# Stepwise changes to a minibinder against a DUF1801 domain-containing protein

The target is a DUF1801 domain-containing protein from an Acidimicrobiia bacterium.

Target sequence: MLKRGRASLVTLFEDASPINLNSGMDEAKTVTPIELVNNVGNEQRRRDALELLALMEDVTGHEPVVWSGSTVGFGQYHYRYKTGQEGDFFSVGFSPRADRITLYIMSGLRGFDDILDRLGPHTSGKSTVHIKRLDDLDREALIDLISECVKHVEQVEKAMGAIPRMSDIPPRKAH

Starting binder sequence: SVVERLRELLRALAKADEDDDDEGAARKFREILRLAREEGLTQRQIFAVAERAGIEVTLLQSQTMKHAEEELAQ

Predicted complex (target, then binder):
Amino acid sequence: MLKRGRASLVTLFEDASPINLNSGMDEAKTVTPIELVNNVGNEQRRRDALELLALMEDVTGHEPVVWSGSTVGFGQYHYRYKTGQEGDFFSVGFSPRADRITLYIMSGLRGFDDILDRLGPHTSGKSTVHIKRLDDLDREALIDLISECVKHVEQVEKAMGAIPRMSDIPPRKAH
Amino acid sequence: SVVERLRELLRALAKADEDDDDEGAARKFREILRLAREEGLTQRQIFAVAERAGIEVTLLQSQTMKHAEEELAQ
């Protein structure tokens, strides 16, 4: 069975942990979003992460979920590639790091120059915004960044004709 | 092995992205999709290999969005 071989493939060539969407821990040791944030050692970064947890949930209307690594993501969208391969992804999220917080803006940053110009001190990659302190940012610009990212992701998903609520995928609204 | 081939493609994707070689990154992402189709790999399996190789899975998700936008434009 090809699908059974896929799990076996990972297990056969992985000599560590089974596949896990949360930080590589076993299911019985899966870290919740609040636990992940409370384990941040730096007090200021922990407070900022707690605030981000609430802010992103409020702006997106989605519950936080711990994805792979130390990443908290908001929104769960299903996508099917033209090749038939399927996947799930989140729209926005963050990861508290040793010396910064990384914001994930999964729409990419193209088209957001005006928002980023207002945001305050940051550096960016293609889909990341790195900050030192939440208090250094313009709150309205941050809310705009999150909101516009979600709008873009939803627009692309609708245009692709993807099914946003498959029976096996949790909805982005509370159920 | 499939895992070694996947790891090599993921590293090449990450290198192309770091070098701002957008077309190269898109080519490597399409090769990863082709391999996944041929070998029946799931997103979870691809993410597991990426994580072990120290490659952020958000790189794959950003390529997903870019690929979707390209499909919509065509």

All structures here are computed, so every effect on binding is a prediction rather than a measurement.

## Design 1

Changing the binder's T to W at position 64, in helix 4, makes predicted binding no different. Threonine lies against target Y79 and Y81 and hydrogen-bonds to Y81. Tryptophan keeps both tyrosines, forms backbone hydrogen bonds with them and reaches target G87, but binder L41 and M65 lose contacts with target Q85 and S107, respectively. Gains and losses may cancel, and the starting sequence remains the incumbent, the best design so far.

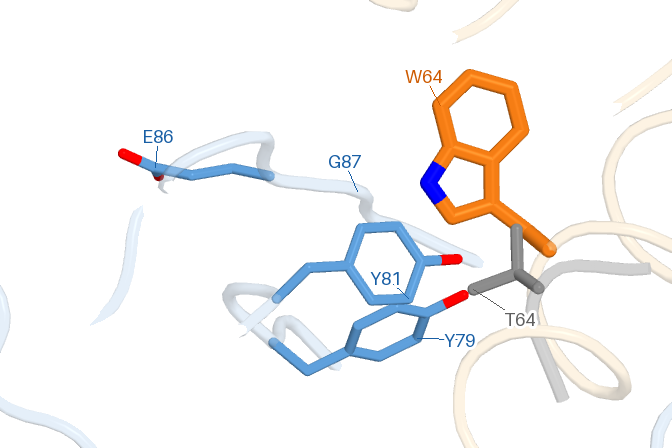
T to W at position 64 beside target Y79, Y81 and G87, with the old side chain gray, the new one orange and target residues blue. Only one of the repeated predictions is pictured each time, with dashes for its possible hydrogen bonds; the text follows the consensus of the predictions, so the two can differ.

## Design 2

Changing L to Y at position 41, in a loop, and Q to W at position 45, in helix 3, seems to hurt predicted binding badly. In the incumbent, L41 makes a backbone hydrogen bond to target Q85, and Q45 has no lasting partner. The variant cannot be placed reliably on the target, so contacts offer no explanation. Neither change is kept.

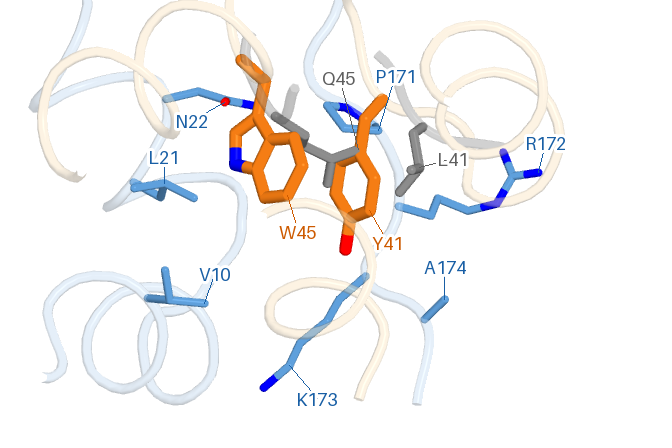
L to Y at position 41 and Q to W at position 45, with target V10, L21, N22 and R172.

## Design 3

With Q to M at position 45 and R to K at position 52, both in helix 3, the modelled binder appears to match the incumbent. Methionine finds target R6 and F13, while lysine gives up arginine's faint contact with F13. Elsewhere, contacts with target Q85, M106 and M160 are lost, perhaps offsetting the new packing. The incumbent stays.

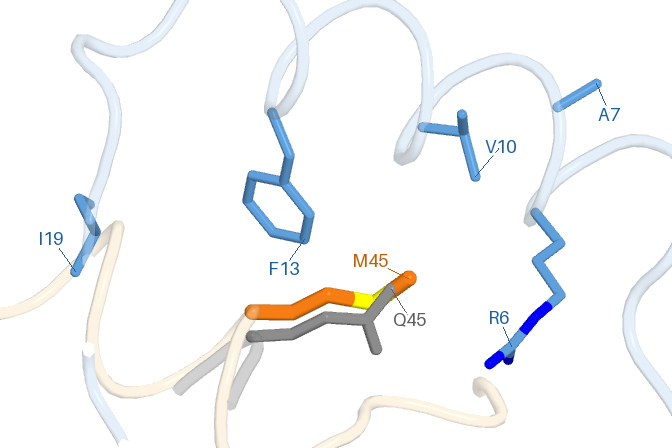
Q to M at position 45, with target R6, V10 and F13.

## Design 4

Relative to the incumbent, a binder with I to V at position 55, in the loop before helix 4, is predicted to bind better. Neither residue holds a contact with the target, so the effect looks indirect. The binder shifts, bringing its V57 against target F89, while its L41 and T58 release target Q85 and M106, respectively. The smaller side chain may let helix 4 settle more favorably. This design becomes the incumbent.

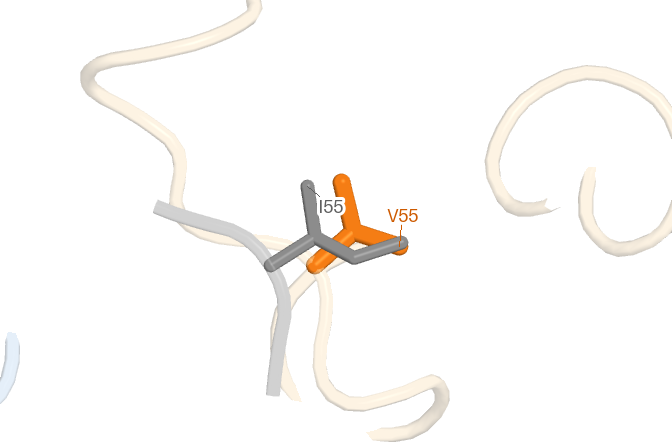
I to V at position 55, with no target residue near enough to be drawn.

## Design 5

Predicted affinity after L to N at position 33, in helix 2, and E to L at position 71, in helix 4, stands below that of the incumbent. L33 rests on target Y81 and makes a backbone hydrogen bond to target Q85; asparagine does neither. E71 lies along target Y81 and K82 and hydrogen-bonds to the K82 backbone, whereas leucine only grazes target M160. The binder shifts, and since both changes strip contacts around Y81, either could be responsible. Both are discarded.

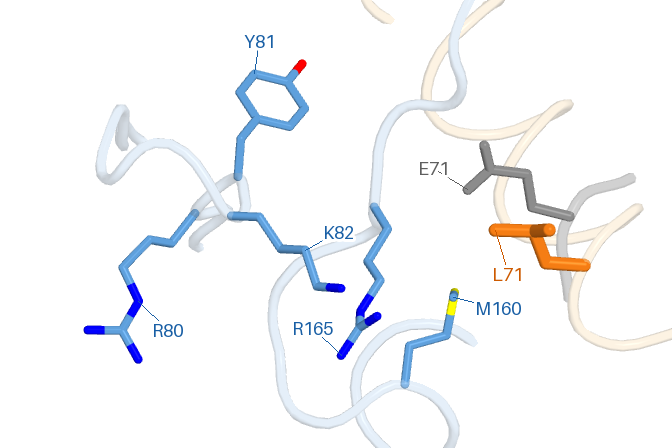
E to L at position 71, with target Y81, K82 and M160.

## Design 6

Pairing L to N at position 33 with L to E at position 41 is of interest because it greatly impairs predicted binding. Position 33 again loses target Y81 and Q85, while loop position 41 has no stable partner before or after. The binder moves, its Q43 loses a hydrogen bond to target Y79, and its F47 and V57 leave target F89. Making these leucines polar may disturb the packing that positions the helices. The incumbent is retained.

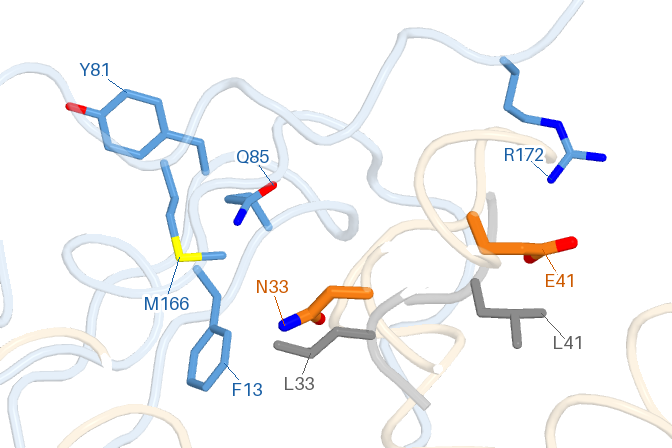
L to N at position 33 and L to E at position 41, with target F13, Y81 and Q85.

## Design 7

Combining L to N at position 33 with E to S at position 51, in helix 3, makes computed binding weaker. Asparagine stays on target Y81 this time, but the backbone bond to target Q85 goes as the binder shifts. Serine loses glutamate's light contact with target G24 and S68. N33 is common to designs 5 to 7, which suggests that leucine suits this site better, although none isolates it. Neither change carries forward.

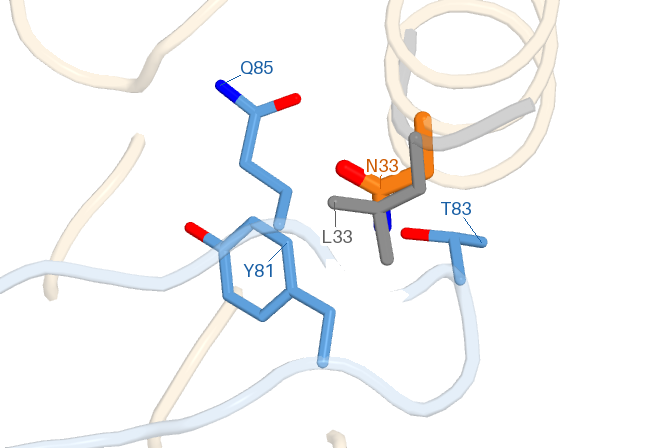
L to N at position 33, with target Y81, T83 and Q85.

## Design 8

Changing R to L at position 44 and E to D at position 51, both in helix 3, seems to hurt modelled binding severely. Leucine brushes target I19 where arginine had no regular partner, and the shorter aspartate no longer reaches target G24 or S68. The binder repositions, gaining contacts elsewhere but losing the hydrogen bond from its Q43 to target Y79. These modest differences do not readily explain so large a drop. The pair is dropped.

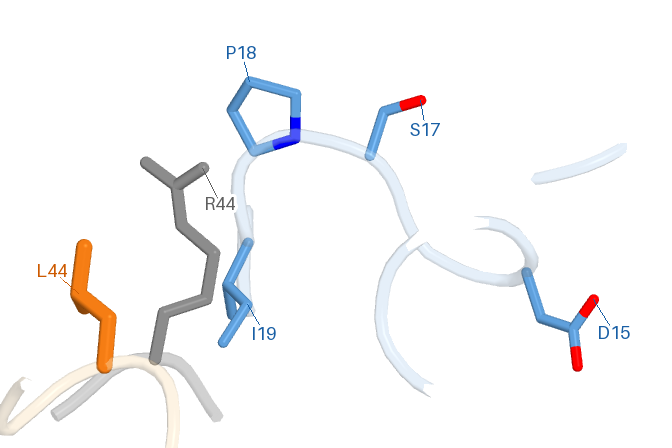
R to L at position 44, with target D15, S17, P18 and I19.

## Design 9

With K to E at position 15, in helix 1, and A to L at position 68, in helix 4, the binder is predicted to outbind the incumbent by a wide margin. Position 15 makes no persistent target contact in either form. A68 reaches only target M160, whereas leucine spans target Y79, Y81, V156 and M160. Filling this aromatic and aliphatic pocket is the likelier source of the gain, though the charge reversal may contribute. Both changes join V55 in the new incumbent.

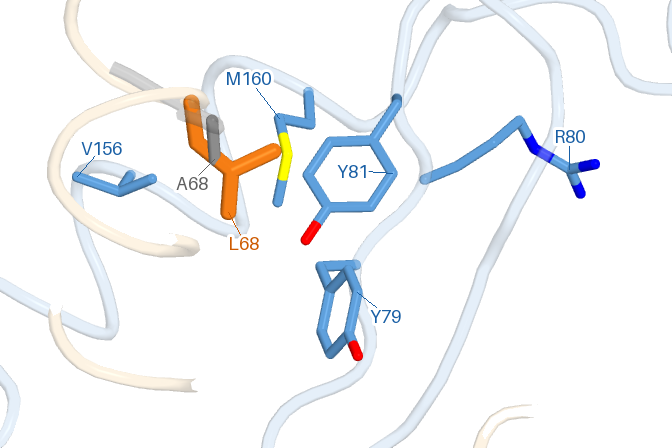
A to L at position 68, with target Y79, Y81, V156 and M160.

## Design 10

Relative to the incumbent, a binder with E to Q at position 71 is expected to bind about the same. Glutamine preserves the packing against target Y81 and K82 and the bond to the K82 backbone. It adds a hydrogen bond to the backbone of target R80, while binder F29 slips off Y81. A long polar side chain thus seems sufficient here, with or without a charge. E71 stays.

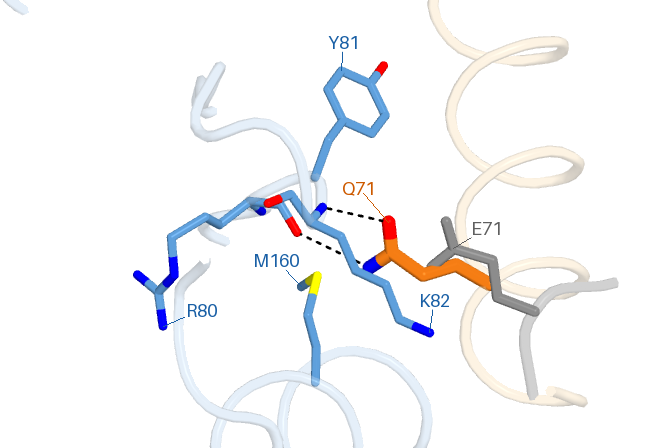
E to Q at position 71, with target R80, Y81 and K82.

## Design 11

Computed affinity after V to H at position 57, at the start of helix 4, stands far below that of the incumbent. Valine sits against target F89; with histidine, no dependable arrangement of the complex emerges. A larger, more polar ring may fit poorly beside the phenylalanine, but there are no new contacts to confirm this. Valine is kept.

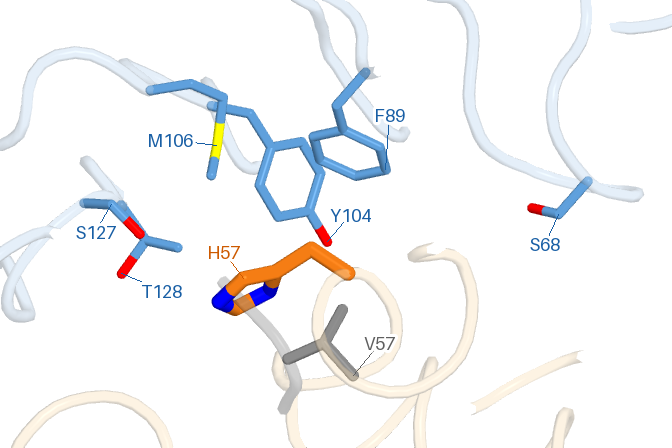
V to H at position 57, with target F89, Y104 and M106.

## Design 12

The combination of S to A at position 62 and L to V at position 68, both in helix 4, merits attention because it impairs predicted binding. Lacking a hydroxyl, alanine loses serine's hydrogen bond to target S127 and merely skims that residue and target M106. The shorter valine keeps target Y81 and M160 but loses Y79 and V156. Either the missing bond or the underfilled pocket could account for the decline, and neither change is adopted.

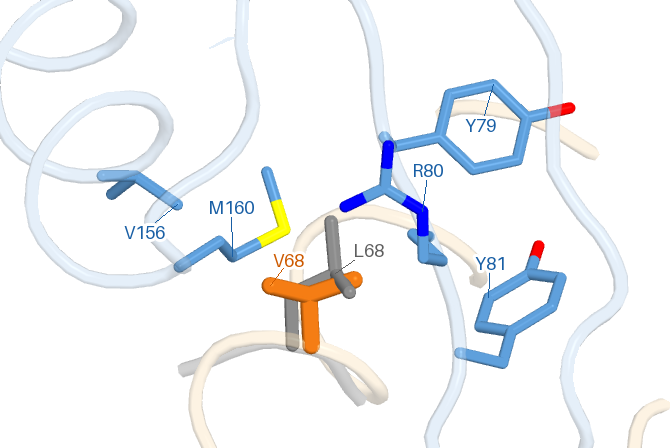
L to V at position 68, with target Y79, Y81, V156 and M160.

## Design 13

Changing T to A at position 58 and T to A at position 64, both in helix 4, makes predicted binding much weaker. T58 nestles among target F89, F90, Y104 and M106, of which alanine retains only Y104. A64 loses the hydrogen bond to target Y81 and scarcely reaches either it or Y79. Binder F47 and V57 also leave F89, and the bond from binder S62 to target S127 breaks. The threonines may help seat the helix, though their shares cannot be separated. Both are retained.

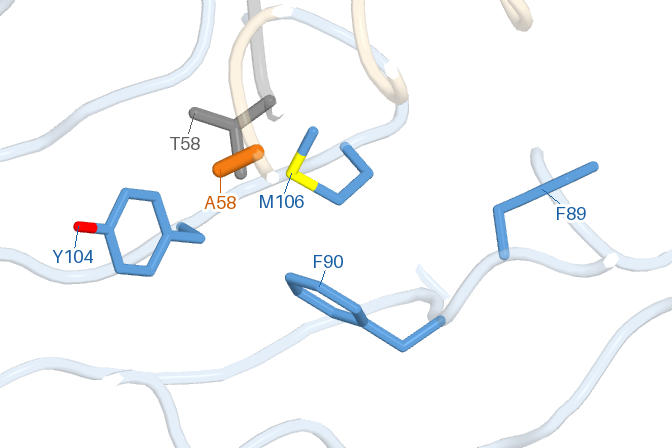
T to A at position 58, with target F89, F90, Y104 and M106.

## Design 14

Changing A to T at position 48, in helix 3, seems not to matter for predicted binding. Alanine lightly touches target V10, while threonine meets target L21 and hydrogen-bonds to target N22. Meanwhile, binder F29 and L68 lose target Y81 and V156, respectively, which may cancel any benefit. The incumbent is unchanged.

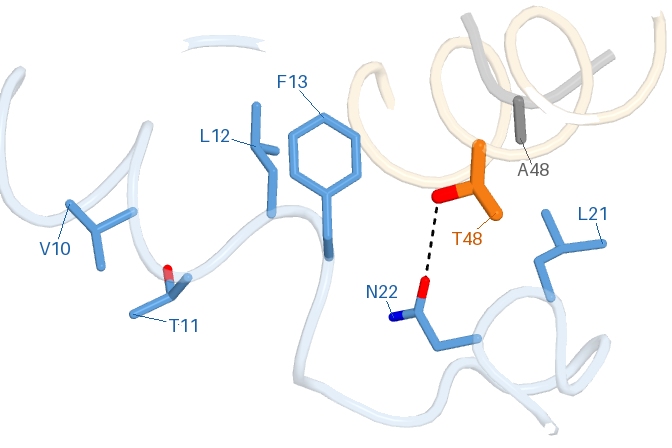
A to T at position 48, with target V10, L21 and N22.

## Design 15

With Q to A at position 61 and L to E at position 72, both in helix 4, the modelled binder appears to fall far short of the incumbent. Alanine keeps glutamine's contact with target F89, but binder V57 and T58 lose theirs, and binder S62 no longer bonds to target S127. L72 covers target V156, A159 and M160, whereas glutamate holds only A159. A carboxylate is plausibly costly on this nonpolar patch, although trimming position 61 may also matter. Both changes are set aside.

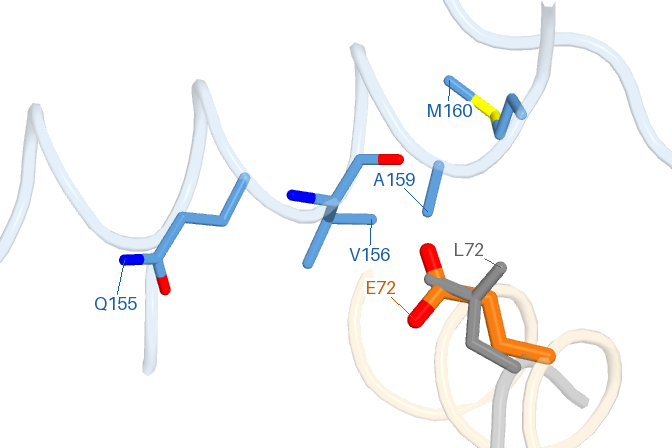
L to E at position 72, with target V156, A159 and M160.

## Design 16

Relative to the incumbent, a binder with L to M at position 68 is predicted to bind worse. Methionine retains target Y79, V156 and M160 but misses Y81. Nearby, binder E71 loses both Y81 and its hydrogen bond to the backbone of target K82. Hydrophobicity alone therefore seems insufficient: branched leucine may fit this pocket better than a flexible, unbranched chain. Leucine stays.

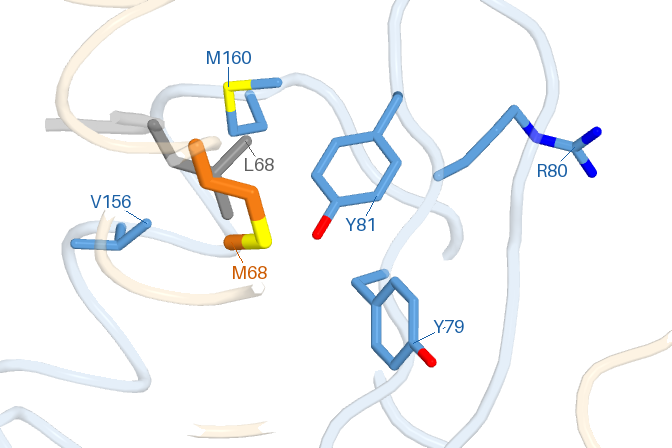
L to M at position 68, with target Y79, Y81, V156 and M160.

## Design 17

Predicted affinity after E to T at position 38, in helix 2, and S to W at position 62, in helix 4, stands far below that of the incumbent. Position 38 has no consistent target partner either way. Tryptophan trades serine's hydrogen bond to target S127 for packing against S127 and target M166. The binder shifts, and its F29 and M65 lose target Y81 and V153, respectively. The bulky ring may displace helix 4, though threonine could also destabilize helix 2. Neither change is kept.

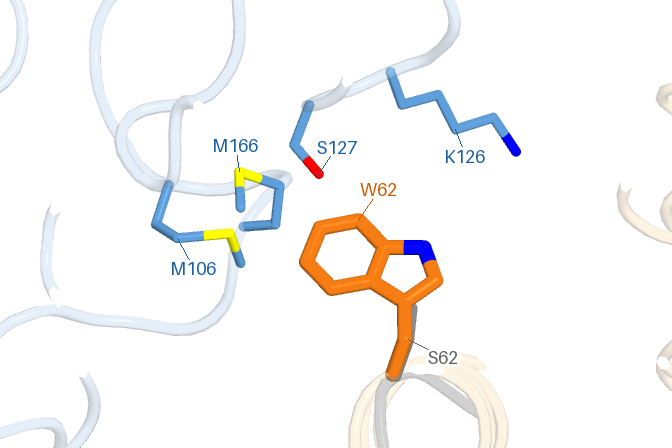
S to W at position 62, with the old binder laid onto the new pose beside target M106, S127 and M166.

## The resulting binder and what the target favors

The best binder overall is design 9, which is predicted to bind far better than the start and has a confidently modelled interface. It carries K to E at position 15, I to V at position 55 and A to L at position 68.

Final binder sequence: SVVERLRELLRALAEADEDDDDEGAARKFREILRLAREEGLTQRQIFAVAERAGVEVTLLQSQTMKHLEEELAQ

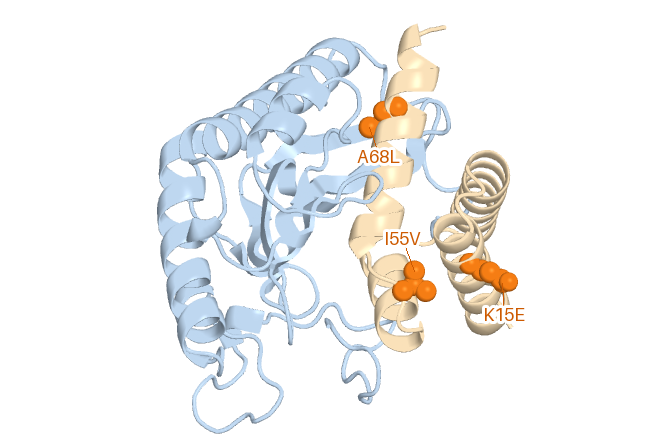
The final complex, with the target pale blue, the binder pale orange and side chains that differ from the start as orange spheres.

The predictions favor an interface carried mainly by helix 4, with closely fitted nonpolar side chains. Leucine at position 68 suits the pocket formed by target Y79, Y81, V156 and M160, and binder M65 and L72 cover the adjoining target helix. At the other end, compact V57 and T58 suit the aromatic surface around target F89, apparently helped indirectly by valine at position 55. From helix 2, binder F29 and L33 add nonpolar packing against target Y81.

Around this packing, the favored designs keep a small hydrogen-bonding residue at position 62 for target S127, threonine or tryptophan at 64 against the tyrosines, and glutamate or glutamine at 71 for the backbone of target K82. Binder D20 and D22 form salt bridges with target K126, binder E56 with target R97 and binder E69 with target R110, although no design tests their value.

The predictions disfavor histidine at 57 and methionine at 68. Paired changes also argue, less directly, against valine at 68, polar residues at 33 and 72, alanine at 58 and 64, alanine or tryptophan at 62, and the replacements tried at 41 and 51. Extra contacts from helix 3 to the target's N-terminal segment bring no predicted gain, so the models favor a close fit around target Y81, F89 and M160 over a wider interface.